The target was a PH domain-containing protein from Paraflavitalea, or possibly one domain of it.

Target sequence: MSEQDNIFLVQQQLSAEFNIRPVSRYEEWMQELAAAINQLIQTDFNGLVNLLYRLDVSEARLKQVLTQEAGTNAGELIAGLMVERQLEKINTRNLFKAPNDIPDDEKW

Starting binder sequence: SFKAFDFLLDLIKDALEKYPDSGISEDEVEEFLEELKGMSPTDQFNAVMAFIEKIKELAEKNQ

Computed backbone of the complex, before any changes:
């Protein structure tokens, strides 16, 4: 899968989690995701923490980013960590594909 | 039962360790923790993030 296909898949997965629209422009989508996360902080912070654990976002990475970037919009920071983790899961799945599934000599 | 408050306490601890030159006293930390008791989880998160920003800014001034 191309890098763009991976990003689109992450957009679909996270948009479903937050019931937001998967818009075509990545920056607009990131703004929507960050806003949804800030709204979840306002309405159910415990639920956000549970979601971060379910999505397997590193607790250590989350603490590091929140501490280092204190003063930055928290929804933006957390959105970035969620996207980063979902992309890692996709890349890890691709690494477990058998090498040479389509050998070069078969292209001929 | 939920660990959200423990996570916030860890953030404060981590910030004080990362920025030891902040000049924030143990009494100031205890006073802040008492203020958190009356807050919703969201208000606690926002207050903790503001407190960490204060720790970071004070440490930068004290360098």
């Amino acid at each position: 899968m191309s890098e763009q296909d991976n990003i689109f898949l992450v957009q679909q997965q996270l948009s479903a989690e937050f019931n937001i629209r998967p818009v075509s422009r990545y920056e607009e989508w990131m703004q929507e995701l960050a806003a949804a996360i800030n709204q979840l902080i306002q309405t159910d912070f415990n639920g956000l923490v549970n979601l971060l654990y379910r999505l397997d976002v590193s607790e250590a990475r989350l603490k590091q980013v929140l501490t280092q970037e204190a003063g930055t919009n928290a929804g933006e920071l957390i959105a970035g960590l969620m996207v980063e983790r979902q992309l890692e899961k996709i890349n890890t799945r691709n690494l477990f594909k058998a090498p040479n599934d389509i050998p070069d000599d078969e292209k001929w | 039962s939920f660990k959200a408050f423990d996570f916030l306490l860890d953030l404060i601890k981590d910030a004080l360790e990362k920025y030891p030159d902040s000049g924030i006293s143990e009494d100031e930390v205890e006073e802040f923790l008492e203020e958190l008791k009356g807050m919703s989880p969201t208000d606690q998160f926002n207050a903790v993030m503001a407190f960490i920003e204060k720790i970071k800014e004070l440490a930068e001034k004290n360098q």

All structures and outcomes here were computed rather than measured, with each change judged by how a model rated the predicted interface.

The first candidate, carrying D10→E and I52→W in the binder, greatly underperformed the starting sequence in silico. In helix 1, E10 kept aspartate's salt bridge to target K63. In helix 3, isoleucine had rested against target T67 and A70, whereas tryptophan retained only T67. Several other contacts shifted, so the ring may have fitted poorly, though neither replacement was tested alone.

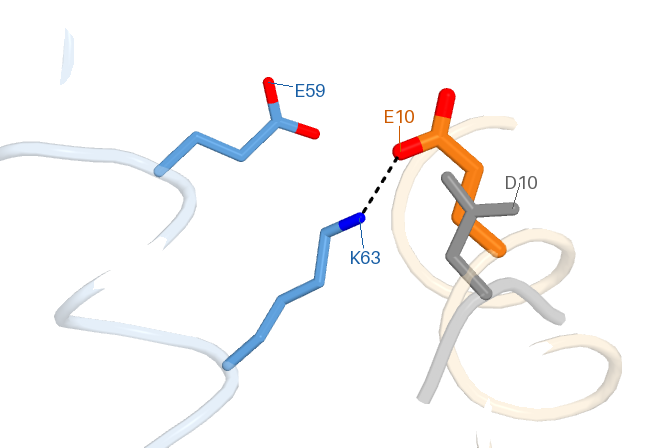
D10→E beside target E59 and K63, with the old side chain gray, the new one orange and target residues blue. In every panel, a dashed line is a polar contact in that particular model; the discussion ignores those that don't recur across predictions.

D14→L with I52→R was predicted to weaken binding. In helix 1, leucine lay against target K63 and T67, which aspartate had only grazed. Arginine left target T67 and A70 for L66, hydrogen-bonding to its backbone. That bond may have been poor compensation for losing a compact hydrophobic fit.

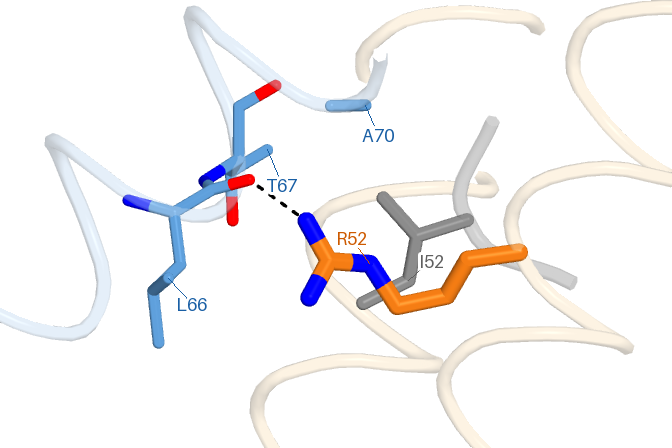
I52→R with target L66, T67 and A70.

Combining E53→W and K56→Q in helix 3 was predicted to be very harmful. Tryptophan settled against target G71, which glutamate had only brushed, and glutamine preserved lysine's hydrogen bond to the backbone of target Q68. These contacts did not explain the decline.

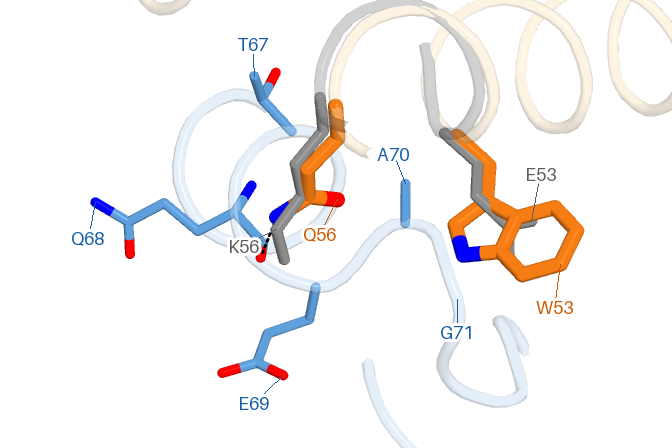
K56→Q and E53→W with target T67 through G71.

A candidate with D10→L and N46→G was predicted to bind far more weakly. The model could not place it reliably, leaving only the old contacts to reason from. Leucine could not form D10's salt bridge to target K63. Binder N46 had scarcely reached target I41, but glycine there may have destabilized helix 3.

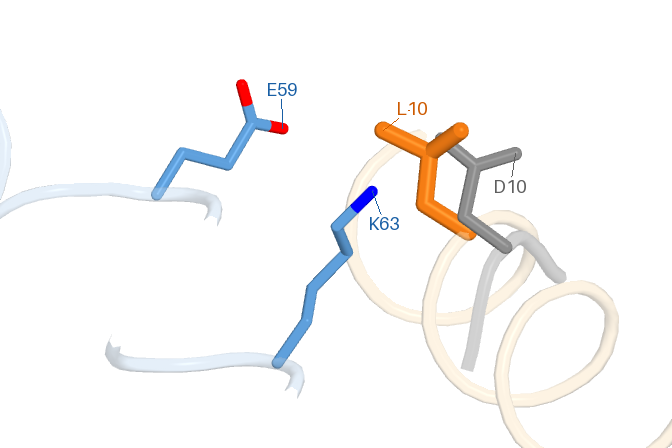
D10→L with target E59 and K63.

With F7→Y and K18→R in helix 1, the binder underperformed badly in silico, and its position became uncertain. F7 had nestled among target E59, L62, K63 and L66, while K18 had leaned on target Q68. Both replacements looked conservative, but a partly buried hydroxyl can be costly without a hydrogen-bond partner.

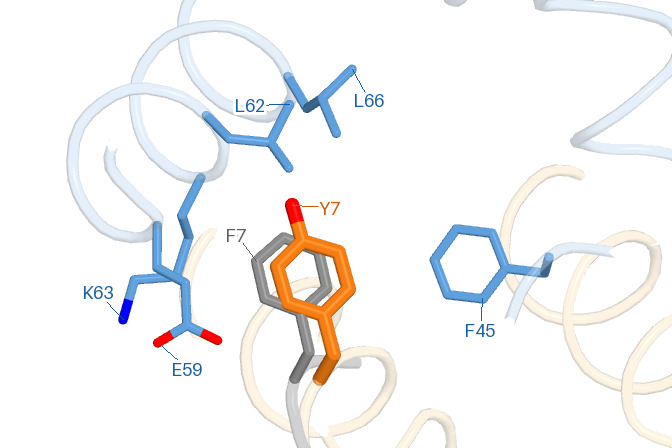
F7→Y with target F45, E59, L62, K63 and L66.

A15→R and M49→Q together were predicted to weaken binding sharply, and no dependable arrangement emerged. Binder M49, in helix 3, had covered target L66 and A70, a nonpolar patch that probably suited glutamine less. Arginine also added bulk where A15 had just skimmed target T67.

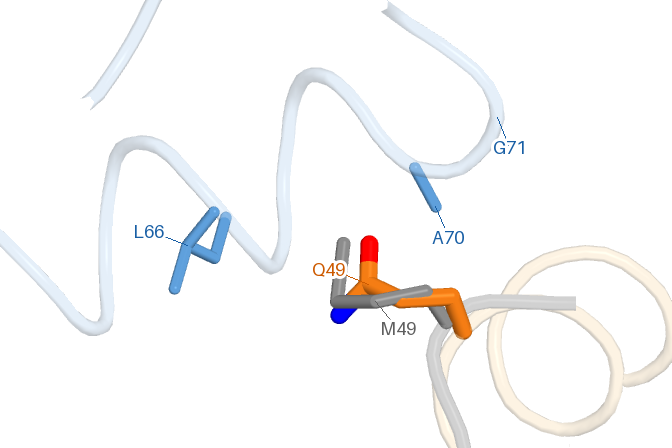
M49→Q with target L66, A70 and G71.

The pair F2→L and L11→E greatly underperformed in silico, again without a trustworthy placement. F2, in the binder's N-terminal loop, had made no consistent target contact. L11 had pressed against target K63 and L66, so putting a charge beside that leucine seemed the likelier problem.

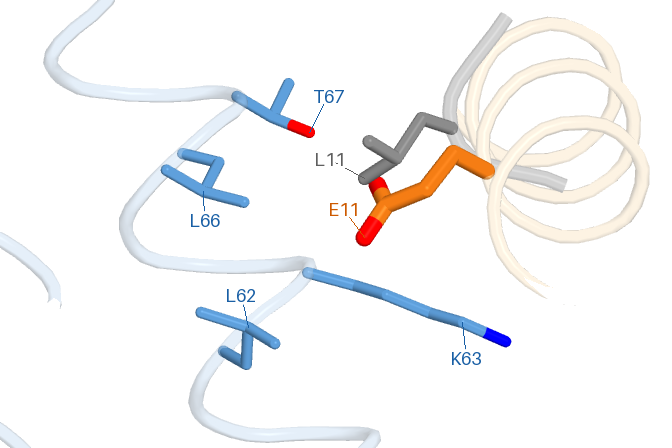
L11→E with target L62, K63, L66 and T67.

F2→W with I52→V was predicted to strengthen binding, and this candidate became the parent sequence. W2 showed no consistent target contact in this comparison. Valine kept target T67 but lost A70, as did binder M49. The contacts offered no clear reason for the gain, although the earlier tryptophan and arginine results also fitted a preference for a small residue at 52.

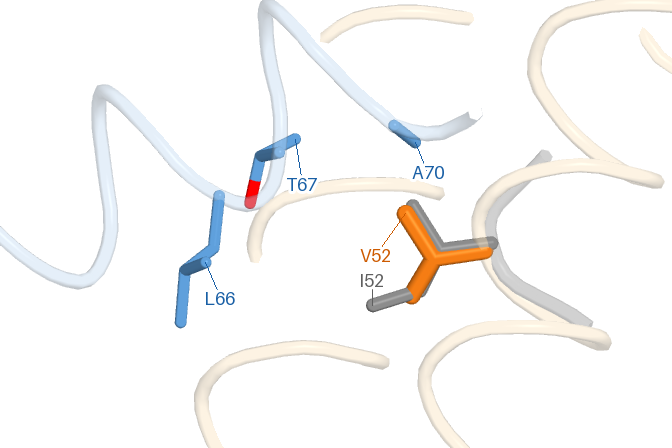
I52→V with target L66, T67 and A70.

Adding D14→I and T42→S gave a candidate that outperformed the parent sequence in silico and replaced it. Isoleucine lay against target K63 and T67, plausibly using their carbon-rich portions. Leucine had done likewise, so its poor result may have reflected the accompanying R52. In helix 3, threonine had hydrogen-bonded to the backbone of target I41 in the parent sequence; serine bonded to those of both I41 and Q42. Binder N46 also gained a hydrogen bond to target Q42, and M49 regained target A70. Either replacement could have contributed.

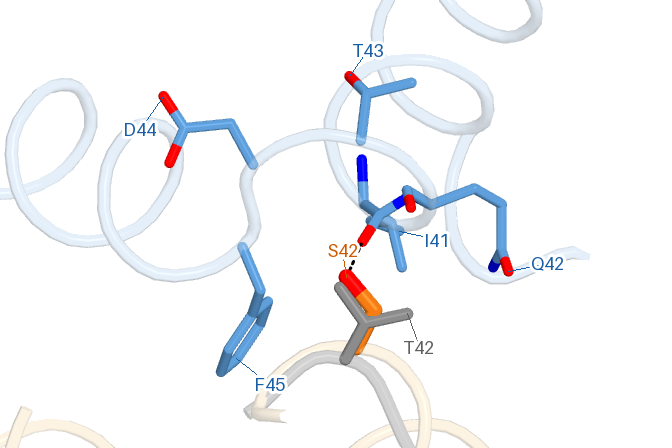
T42→S with target I41 through F45.

Next came F7→D and S42→F, predicted to be severely harmful. Aspartate formed a salt bridge with target K63, but lost target L62 and L66 and sat near the similarly negative target E59. Phenylalanine touched target I41 and Q42 without serine's hydrogen bonds. Each site apparently received the opposite of the chemistry it favored.

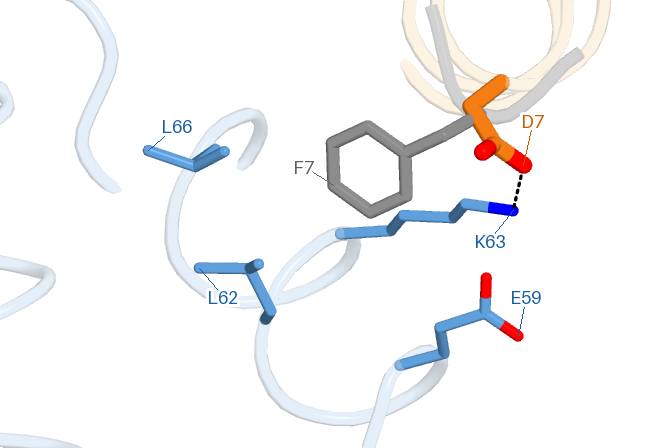
F7→D with target E59, L62, K63 and L66.

The candidate bearing F7→L and K13→E was predicted to bind more tightly, and both replacements entered the parent sequence. Leucine kept target L62 and K63 while giving up E59 and L66, and binder A4 gained target V49. Perhaps the smaller side chain let helix 1 settle better. Position 13 made no consistent target contact before or after, though its charge reversal could have mattered indirectly.

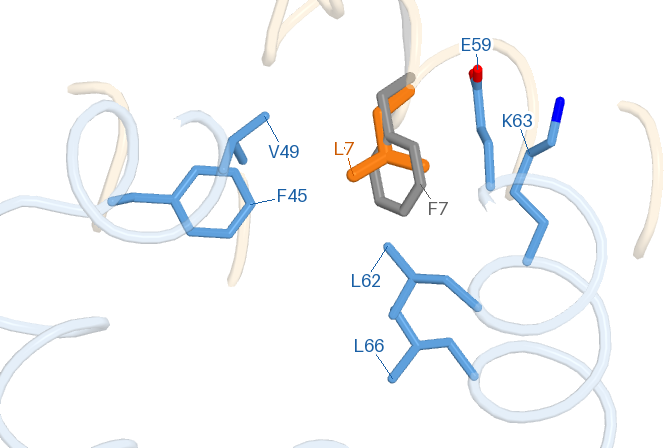
F7→L with target F45, V49, E59, L62, K63 and L66.

K18→L with E53→D was predicted to be harmless but no improvement, so the parent sequence stayed. Leucine only grazed target T67 and Q68, where lysine had rested on Q68. Aspartate kept target A70 but lost G71, which E53 had by then reached. These peripheral contacts seemed to matter little.

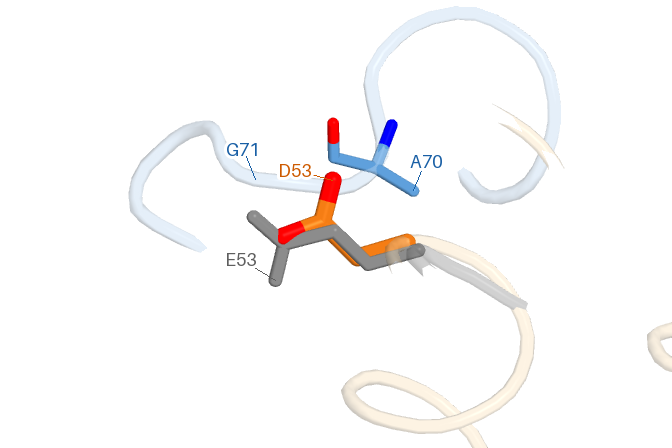
E53→D with target A70 and G71.

Together, L7→A and L11→I were predicted to weaken binding greatly. Alanine lost target L62 and hardly reached K63, while isoleucine kept target K63 and L66 but lost T67. Both remained nonpolar, suggesting that length and shape mattered too.

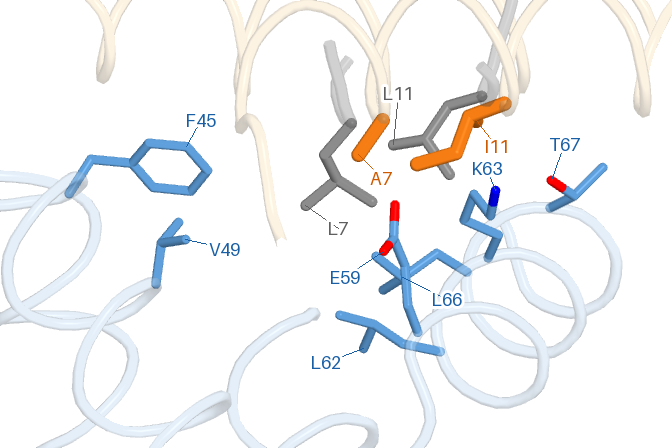
L11→I and L7→A with target F45, V49, E59, L62, K63, L66 and T67.

A candidate with binder replacements D27→K and N46→I performed about as well as the parent sequence in silico and was not retained. Position 27, in helix 2, had no consistent target contact either way. Isoleucine forfeited the hydrogen bond to target Q42. That bond was either dispensable or offset by new contacts, from binder Y19 to the target T67 backbone and binder F45 to target L66.

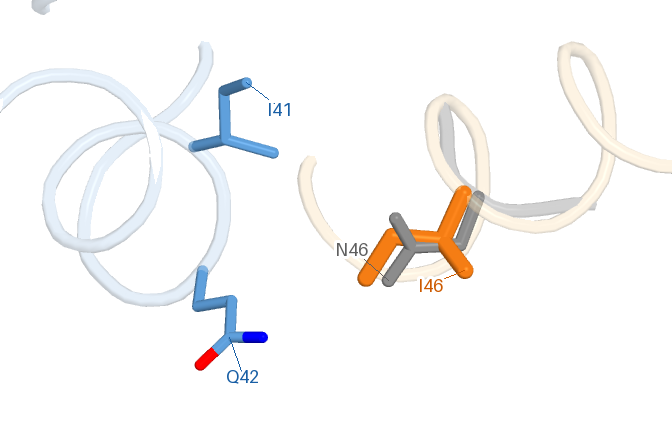
N46→I with target I41 and Q42.

For I14→D with S42→L, the model predicted much weaker binding and found no convincing placement. Restoring aspartate removed the hydrophobic side chain beside target K63 and T67. Leucine, like phenylalanine earlier, lacked the hydroxyl that could bond to the backbone of target I41 and Q42. Either loss may have been responsible.

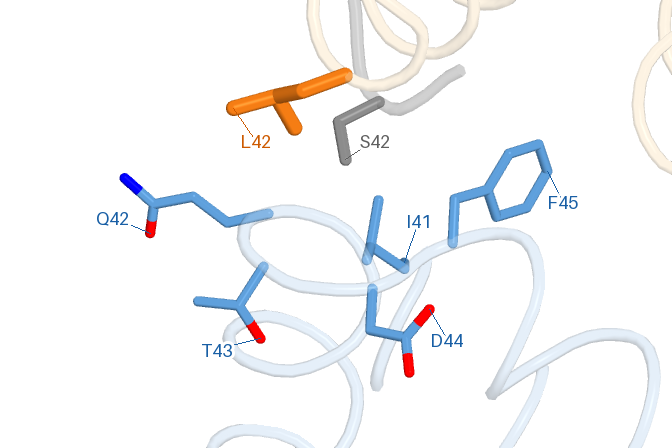
S42→L with target I41 through F45.

L7→Y with K56→T underperformed the parent sequence by a wide margin in silico. Tyrosine kept target L62 and K63 and added E59, but binder A4 lost target V49. Threonine, probably too short, lost the hydrogen bond to the target Q68 backbone and only brushed T67.

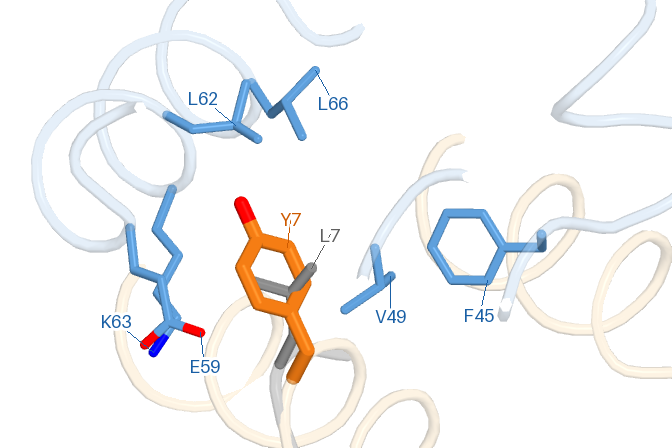
L7→Y with target F45, V49, E59, L62, K63 and L66.

The best design overall carried F2→W, F7→L, K13→E, D14→I, T42→S and I52→V. It far outperformed the starting sequence in silico, with a confidently predicted interface. In the final model, W2 lay against target V49, L52, Y53, V57, S58, E59 and L62 and hydrogen-bonded to E59. These contacts had not been evident when it was introduced, so their contribution remained uncertain.

Final binder sequence: SWKAFDLLLDLIEIALEKYPDSGISEDEVEEFLEELKGMSPSDQFNAVMAFVEKIKELAEKNQ

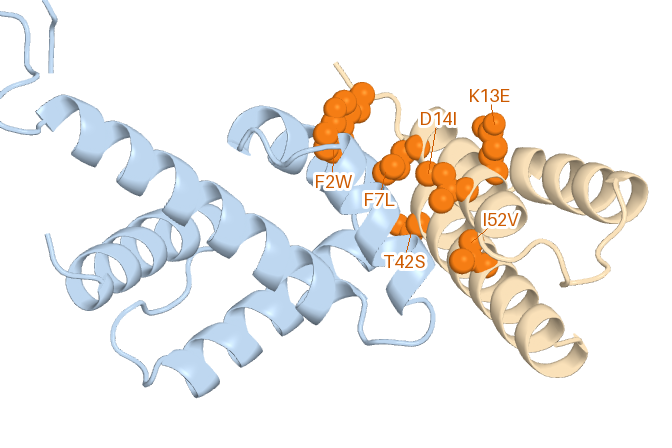
The whole final complex, with the target pale blue, the binder pale orange and side chains differing from the start as orange spheres.

Because replacements came in pairs, individual preferences remained inferences. The predictions favored hydrophobic binder residues along target L62, K63, L66, T67 and A70: leucine at 7 and 11, isoleucine at 14, methionine at 49 and a compact valine at 52. Binder W2, A4, L8, P41 and F45 covered the neighboring surface around target F45 and V49. The favored polar anchors were D10 for target K63, a small hydroxyl-bearing residue at 42 for the backbone of target I41 and Q42, and K56 for that of target Q68.

Binder positions 18, 27 and 46 tolerated some change, and 53 accepted another acidic residue. The predictions argued against bulky residues at 42, 52 and 53, tyrosine or alanine at 7, and charged or polar residues in place of the hydrophobic ones at 7, 11, 14, 49 and 52.